Tuning a nanobody against an oomycete C2 domain protein

The target is a C2 domain-containing protein from Oomycota, and the sequence used here may be a single domain of it.

Target sequence: MFAVHVTLVKAVDLPSADFNGKSDPYVVFKLGNTTHKSSMIPANLNPEWDPEETFAFISDEPKSAVLDVQVFDHDRISKDDKIGFCNVPLAAFLDKPESEVLMYELELPGAFAKQKRKSAIMLEIKLEKED

Starting nanobody: EVQLLESGGGEVQPGGSLRLSCAASGFTFSRYAMSWYRQAPGKQREWVSTILSDGTAYYAESVKGRFTISRDNAKNTLYLQMSSLRAEDTAVYYCAKTFPSREGGGLSGFEITYWGQGTLVTVKP

Structure prediction before any mutation:
């Protein structure tokens, strides 16, 4: 059994969800049956979470576990749009003595892909063995 | 506030050596990969070297075997040891806080959002 700590640092070059060239991004992390949601940063295509936000998960099988990362644009009137996503396999972090903040490229769904952005999210992922 | 302060530049003869330093503050240095970039007059900024948080180092082909990147996480300092310097190494050298992409177990890309002010290295003709 492992404790999984995901620290959200920033994202860059997010697609805009409206005509003024802005989005109100927040991030949803899922691992197994656990879901965590970040705070929203208004009107920013290059959001930086300060302080950084850390989310805890438990994984029994980290060798096969995959962290689901979804970036949404918050809309006060209509449903929130998914503006980017990626999947991060946890196996690579099992034998790391130190964690590192890494860049993960985001896949842009549907019409957002037409903006031809190089969107990315910066995360630090740390696994700690639990008894 | 992220701050990156380069030092150690100067004039040197061809074949000479210099050591550049970059003092980092405003973030947890050991959590980040760090890079050196350089920019010669009239040219685009080019990648020189990257060192990961675990000490794994990567080099541009033009500097392999001549430059050594290192870090001291206890001192929050990045280094570039340059030897066998050539006229084409003349440039402003920049330290960068780096977000590497790791795909397929290897390094596949970098994102840079924080730069130092640079230190000038001049290799005399």
């Amino acid at each position: 059994m492992f404790a999984v700590h995901v620290t959200l640092v920033k994202a860059v070059d997010l697609p805009s969800a409206d005509f003024n060239g802005k989005s109100d991004p927040y991030v949803v992390f899922k691992l197994g049956n656990t879901t965590h949601k970040s705070s929203m940063i208004p009107a920013n295509l290059n959001p930086e979470w300060d302080p950084e936000e850390t989310f805890a998960f438990i994984s029994d099988e980290p060798k096969s576990a995959v962290l689901d990362v979804q970036v949404f644009d918050h809309d006060r009137i209509s449903k929130d749009d998914k503006i980017g996503f990626c999947n991060v396999p946890l196996a690579a972090f099992l034998d790391k003595p130190e964690s590192e903040v890494l860049m993960y490229e985001l896949e842009l769904p549907g019409a957002f892909a037409k903006q031809k952005r190089k969107s990315a999210i910066m995360l630090e992922i740390k696994l700690e063995k639990e008894d | 506030e992220v701050q990156l302060l380069e030092s150690g530049g100067g004039e040197v003869q061809p074949g000479g050596s210099l050591r550049l330093s970059c003092a980092a503050s405003g973030f947890t240095f050991s959590r980040y990969a760090m890079s050196w970039y350089r920019q010669a007059p009239g040219k685009q900024r080019e990648w020189v070297s990257t060192i990961l948080s675990d000490g794994t180092a990567y080099y541009a082909e033009s500097v392999k075997g001549r430059f050594t990147i290192s870090r001291d996480n206890a001192k929050n300092t990045l280094y570039l040891q340059m030897s066998s310097l050539r006229a084409e190494d003349t440039a402003v050298y920049y330290c960068a806080k780096t977000f590497p992409s790791r795909e397929g177990g290897g390094l596949s890309g970098f994102e840079i959002t924080y730069w130092g002010q640079g230190t000038l290295v001049t290799v005399k003709p």

The site on the target combines strand residues Thr7, Val9, Lys10, Val12, Leu102, Met103, Met122 and Glu124 with loop residues Glu48, Glu52, Glu98, Ser99, Glu100 and Val101. Numbering is sequential along each chain, with no antibody scheme.

All structures and binding effects here are computed predictions, not laboratory measurements. Each candidate is made from, and compared with, the best design so far, called the parent.

Q: Does E111I leave the nanobody's predicted affinity intact?

A: No, predicted affinity drops sharply. In the parent, Glu111 in CDR3 lies against the target's Val12, Met103 and Met122. Isoleucine looks a natural match for these nonpolar neighbours, yet the candidate has no reliable binding pose. The contacts don't explain why.

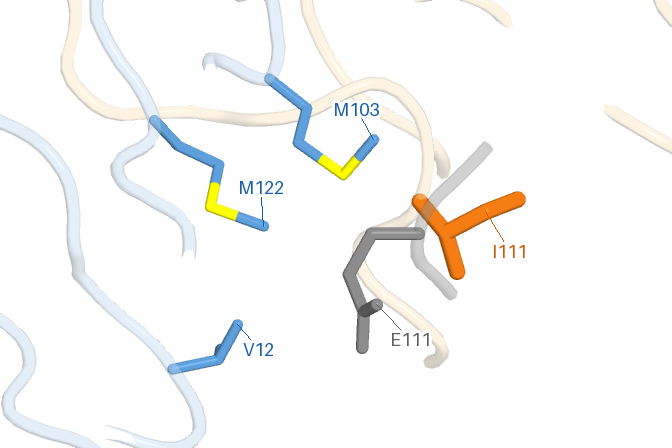
E111I overlaid on the parent's pose, with the old side chain gray, the new one orange, and target Val12, Met103 and Met122 blue. In every panel, a dashed line is a polar contact in that particular model; the text counts only contacts that most of the models share.

Q: Would R31V+L52E be expected to bind better or worse than the parent?

A: Far worse, by prediction. Arg31 in CDR1 forms salt bridges with target Glu52 and Glu124, while Leu52 in CDR2 grazes target Glu100. The candidate cannot be placed with confidence. Losing the bridges or putting an acid beside Glu100 could each be responsible.

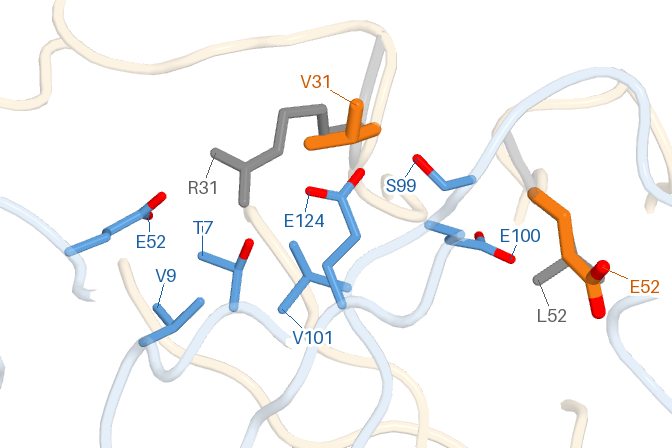
R31V+L52E overlaid on the parent's pose, near target Glu52, Glu100, Val101 and Glu124.

Q: Does T113D gain or lose predicted affinity compared with the parent?

A: It gains a great deal in the model and becomes the parent. Thr113 in CDR3 only brushes target Lys10, whereas aspartate forms a salt bridge with it. That pairing apparently outweighs any repulsion from the target's nearby Glu48.

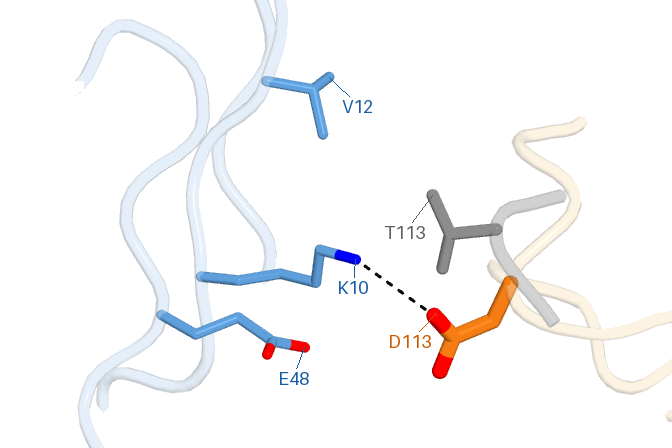
T113D with target Lys10, Val12 and Glu48.

Q: Does S53R+S101V preserve predicted affinity?

A: No, it falls steeply in the model. In CDR2, Arg53 gives up serine's side-chain hydrogen bond to target Glu100 but adds salt bridges to Glu98 and Glu124. In CDR3, the new valine makes fuller contact with target Met103. Elsewhere, however, binder Arg31 loses its backbone hydrogen bond with target Val101, and binder Glu111 leaves target Met122. The new contacts may come at the expense of more valuable ones.

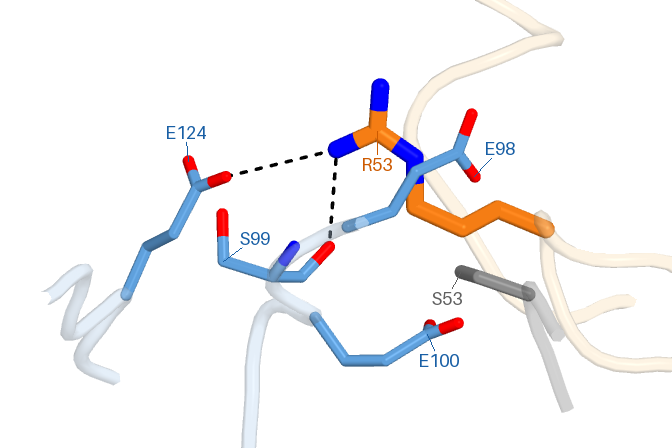
S53R with target Glu98, Ser99, Glu100 and Glu124.

Q: Would S53E+P100V bind better or worse than the parent in the model?

A: Much worse, with no dependable pose predicted. The parent's Ser53 hydrogen-bonds to target Glu100, and its Pro100 in CDR3 rests on target Leu102 while pairing backbones with Met103. A glutamate facing Glu100 plausibly repels, though the two changes cannot be separated.

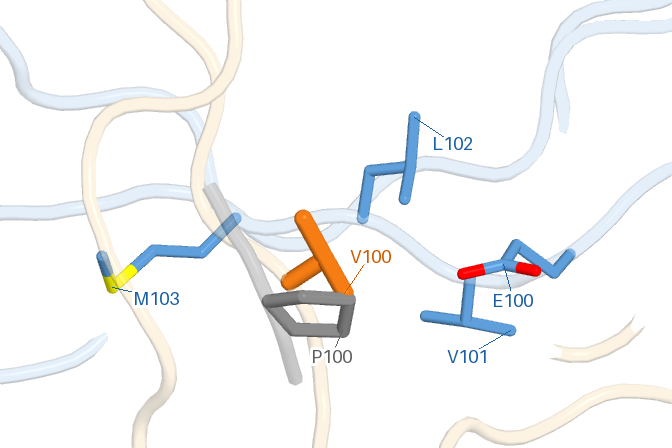
P100V overlaid on the parent's pose, with target Glu100, Val101, Leu102 and Met103.

Q: Does S101L gain or lose predicted affinity?

A: It loses predicted affinity. Binder Ser101 hardly meets target Met103, while leucine presses against both Met103 and Glu105. More contact does not help here, and the contacts offer no clear reason.

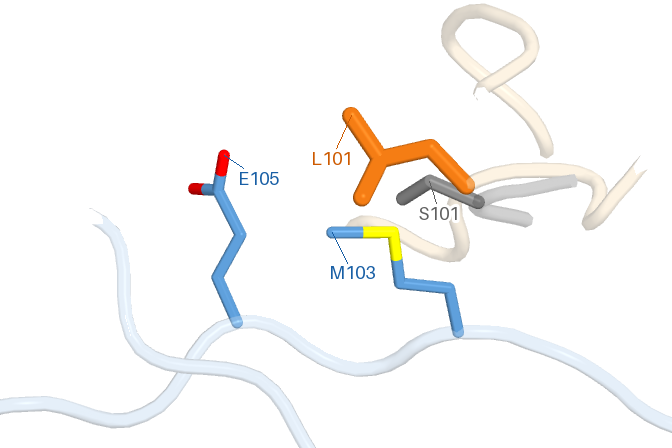
S101L with target Met103 and Glu105.

Q: Does S53T+R102K leave modelled affinity intact?

A: No, modelled affinity drops a long way. In the parent, Ser53 bonds to target Glu100 and Arg102 in CDR3 leans on target Leu102. Both changes are chemically conservative, yet the pose shifts and neither new residue keeps a consistent contact. Either could be to blame.

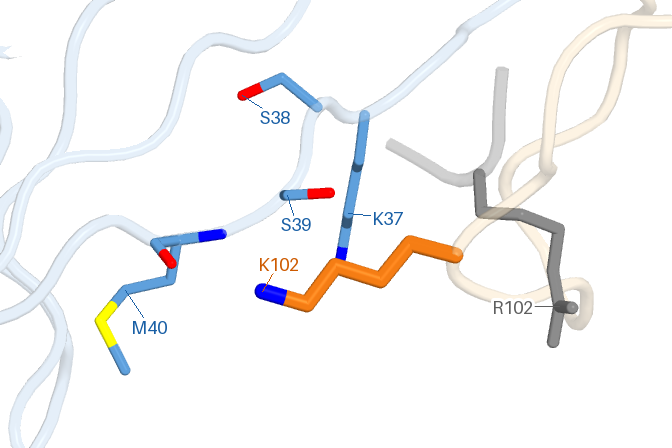
R102K with the parent overlaid on the candidate's pose, near target Lys37, Ser38, Ser39 and Met40.

Q: Would F99E be predicted to bind better or worse than the parent?

A: Far worse, and the modelled pose becomes uncertain. Phe99 in CDR3 nestles against target Lys10, Val101 and Met122. Glutamate removes the aromatic ring and brings a charge to a largely nonpolar patch, where shedding water is probably costly.

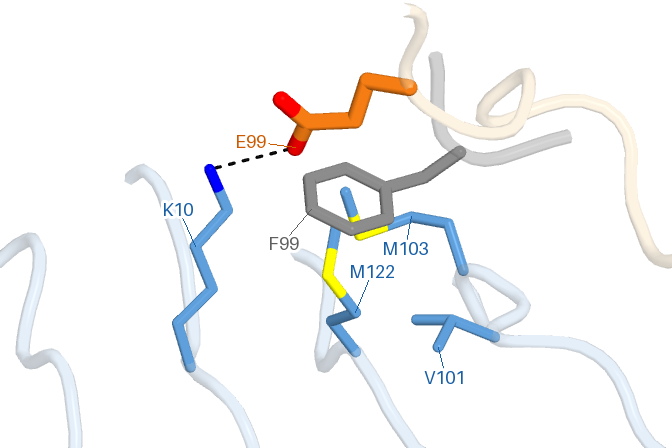
F99E with target Lys10, Val101, Met103 and Met122.

Q: Compared with the parent, does R102L gain or lose predicted affinity?

A: It gains predicted affinity, and the change joins T113D in the parent. Binder Arg102 touches target Leu102 but holds a positive charge near target Lys96. Leucine keeps the packing without the charge, which likely explains the gain. Meanwhile, binder Leu52 settles against target Glu100, and binder Arg31 loses its packing against target Val101 but keeps the backbone bond.

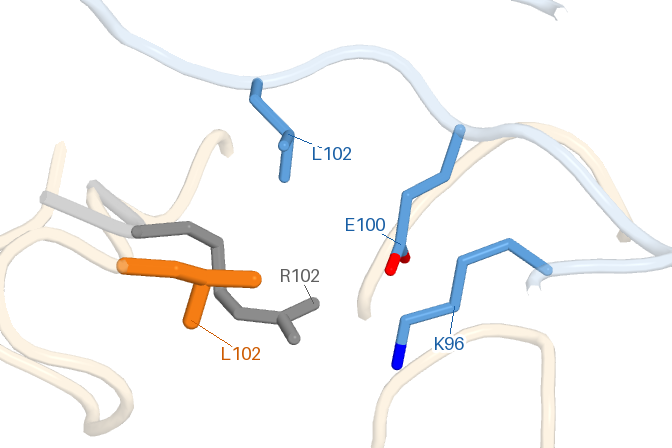
R102L with target Lys96, Glu100 and Leu102.

Q: Does predicted affinity survive R31N?

A: No, the model shows a large drop and no trustworthy pose. Asparagine is neutral and short, so it cannot replace the salt bridges from binder Arg31 to target Glu52 and Glu124. These appear to anchor CDR1.

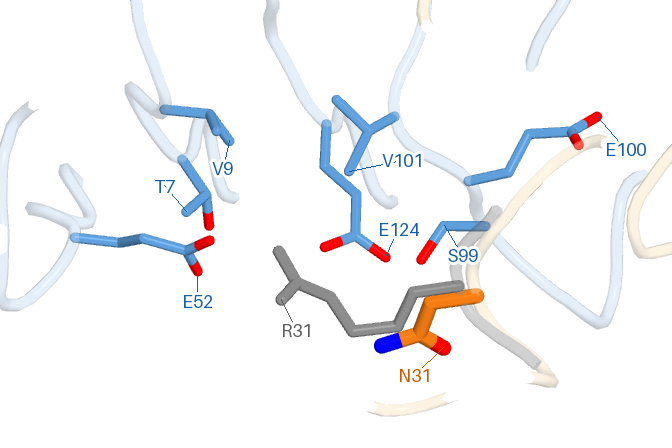
R31N overlaid on the parent's pose, near target Glu52, Val101 and Glu124.

Q: Would R31K be expected to bind better or worse than the parent?

A: Worse, by prediction. Lysine retains the salt bridge to target Glu124 and the backbone bond with Val101, and binder Ala33 gains a backbone hydrogen bond to target Glu100. But the bridge to target Glu52 is gone. Arginine's broad guanidinium group seems able to serve both acids where lysine's amine cannot.

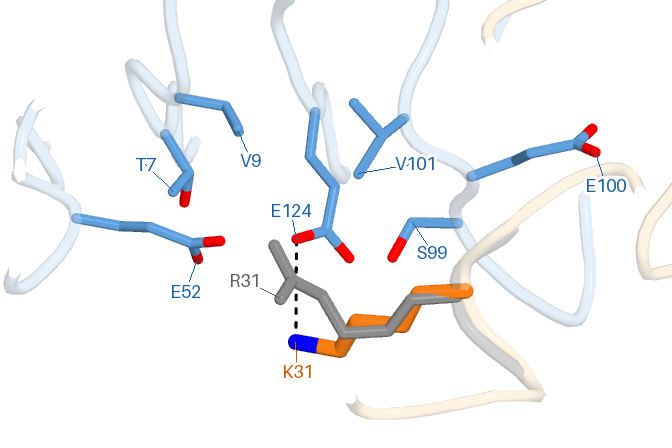
R31K with target Glu52, Glu100, Val101 and Glu124.

Q: Does R31K+P100I gain or lose modelled affinity?

A: It loses modelled affinity. Binder Lys31 again misses target Glu52, while Ile100 keeps proline's contacts with target Leu102 and Met103. Binder Ser101 adds a hydrogen bond to the Met103 backbone, and binder Leu52 comes away from target Glu100. Since R31K also loses alone, isoleucine evidently does not rescue it.

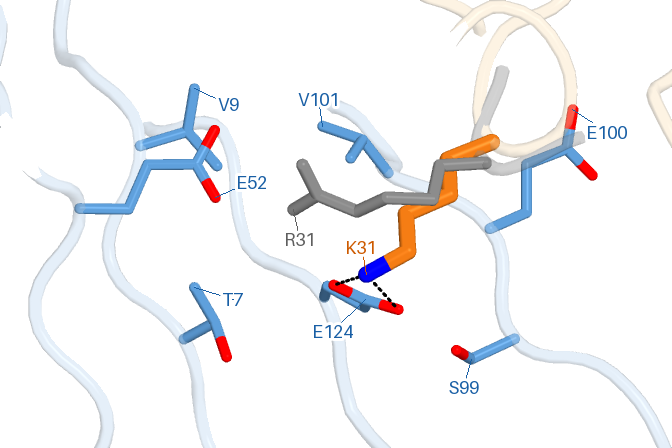
R31K in the R31K+P100I candidate, with target Glu52, Val101 and Glu124.

Q: Does L52D leave predicted affinity intact?

A: No, predicted affinity falls heavily, and no convincing pose emerges. Binder Leu52 lies against target Glu100, so aspartate would put two negative charges side by side. Repulsion is a reasonable inference, and it also fits R31V+L52E.

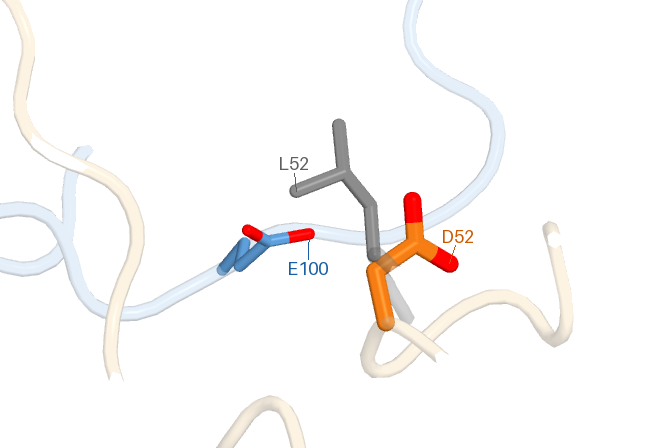
L52D with target Glu100.

Q: Would R31L bind better or worse than the parent in the model?

A: Much worse, with no secure pose predicted. Leucine offers bulk but no charge to pair with target Glu52 and Glu124. Every neutral replacement for binder Arg31 comes with a large loss, and lysine with a smaller one, suggesting that both charge and shape matter.

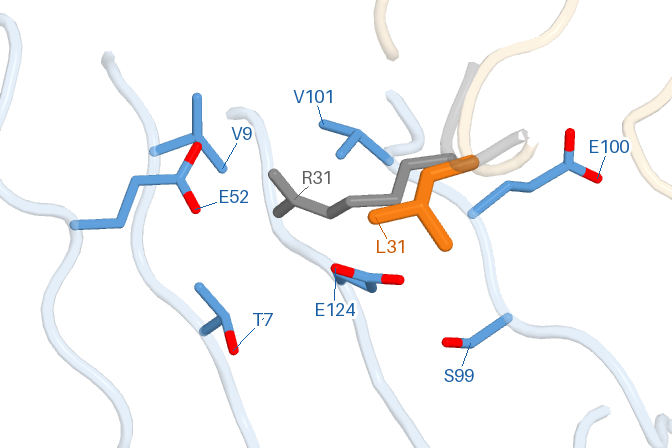
R31L overlaid on the parent's pose, near target Glu52, Val101 and Glu124.

Q: Does F99D gain or lose predicted affinity?

A: It loses a great deal, and the model cannot settle on a pose. In this parent, Phe99 contacts target Lys10, Val101, Met103 and Met122. As with glutamate, the chance of pairing with Lys10 seems poor compensation for losing the ring.

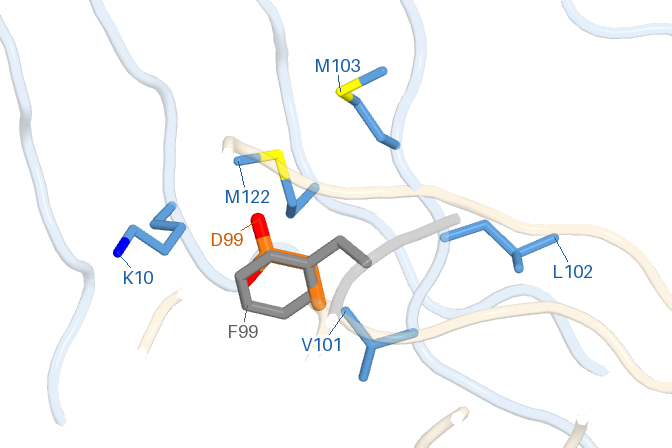
F99D overlaid on the parent's pose, with target Lys10, Val101, Met103 and Met122.

Q: Does L52T+F110I leave predicted affinity unchanged?

A: No, predicted affinity increases, and both changes are kept. Binder Thr52 makes lighter contact with target Glu100 than leucine does, and Ile110 in CDR3 only skims target Met103, like the phenylalanine it replaces. The contacts don't explain the gain, and neither change can be credited alone.

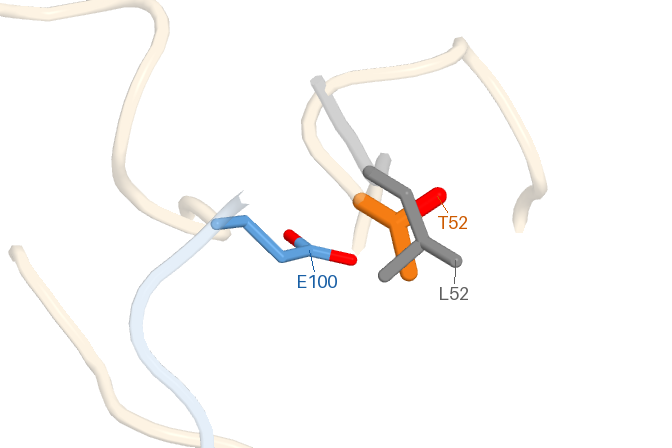
L52T with target Glu100.

The best design overall carries L52T+R102L+F110I+T113D. It is predicted to bind far better than the starting nanobody, with a confidently modelled interface.

Final nanobody: EVQLLESGGGEVQPGGSLRLSCAASGFTFSRYAMSWYRQAPGKQREWVSTITSDGTAYYAESVKGRFTISRDNAKNTLYLQMSSLRAEDTAVYYCAKTFPSLEGGGLSGIEIDYWGQGTLVTVKP

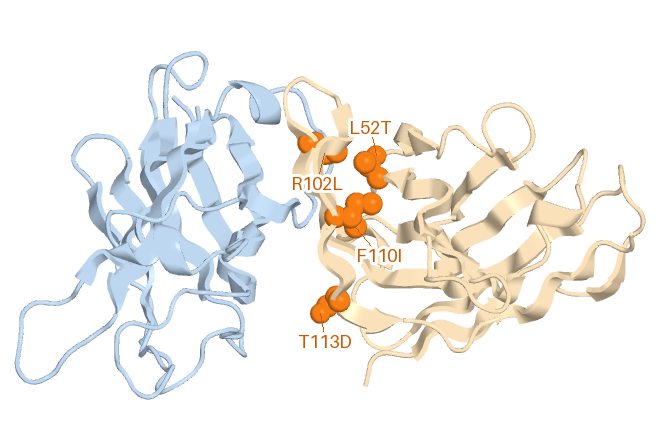
The final complex, with the target pale blue, the nanobody pale orange and the side chains that differ from the start as orange spheres.

For this target, the predictions favor a binder that covers the nonpolar patch and pairs with the charges around it. Binder Arg31 bridges target Glu52 and Glu124, and binder Asp113 pairs with target Lys10. The ring of binder Phe99 covers target Val101, Met103 and Met122, while binder Pro100 and an uncharged leucine at position 102 meet the target's Leu102. Backbone hydrogen bonds from binder positions 31 and 100 fasten onto target Val101 and Met103.

In CDR2, the predictions favor Ser53 and a neutral residue at position 52 facing target Glu100, with threonine there tested only alongside Ile110. They also favor keeping the binder's small Ser101 and its Glu111. They argue against acids at binder positions 52 and 99, against replacing Arg31, and against adding bulk at positions 53 and 101 simply to make more contacts.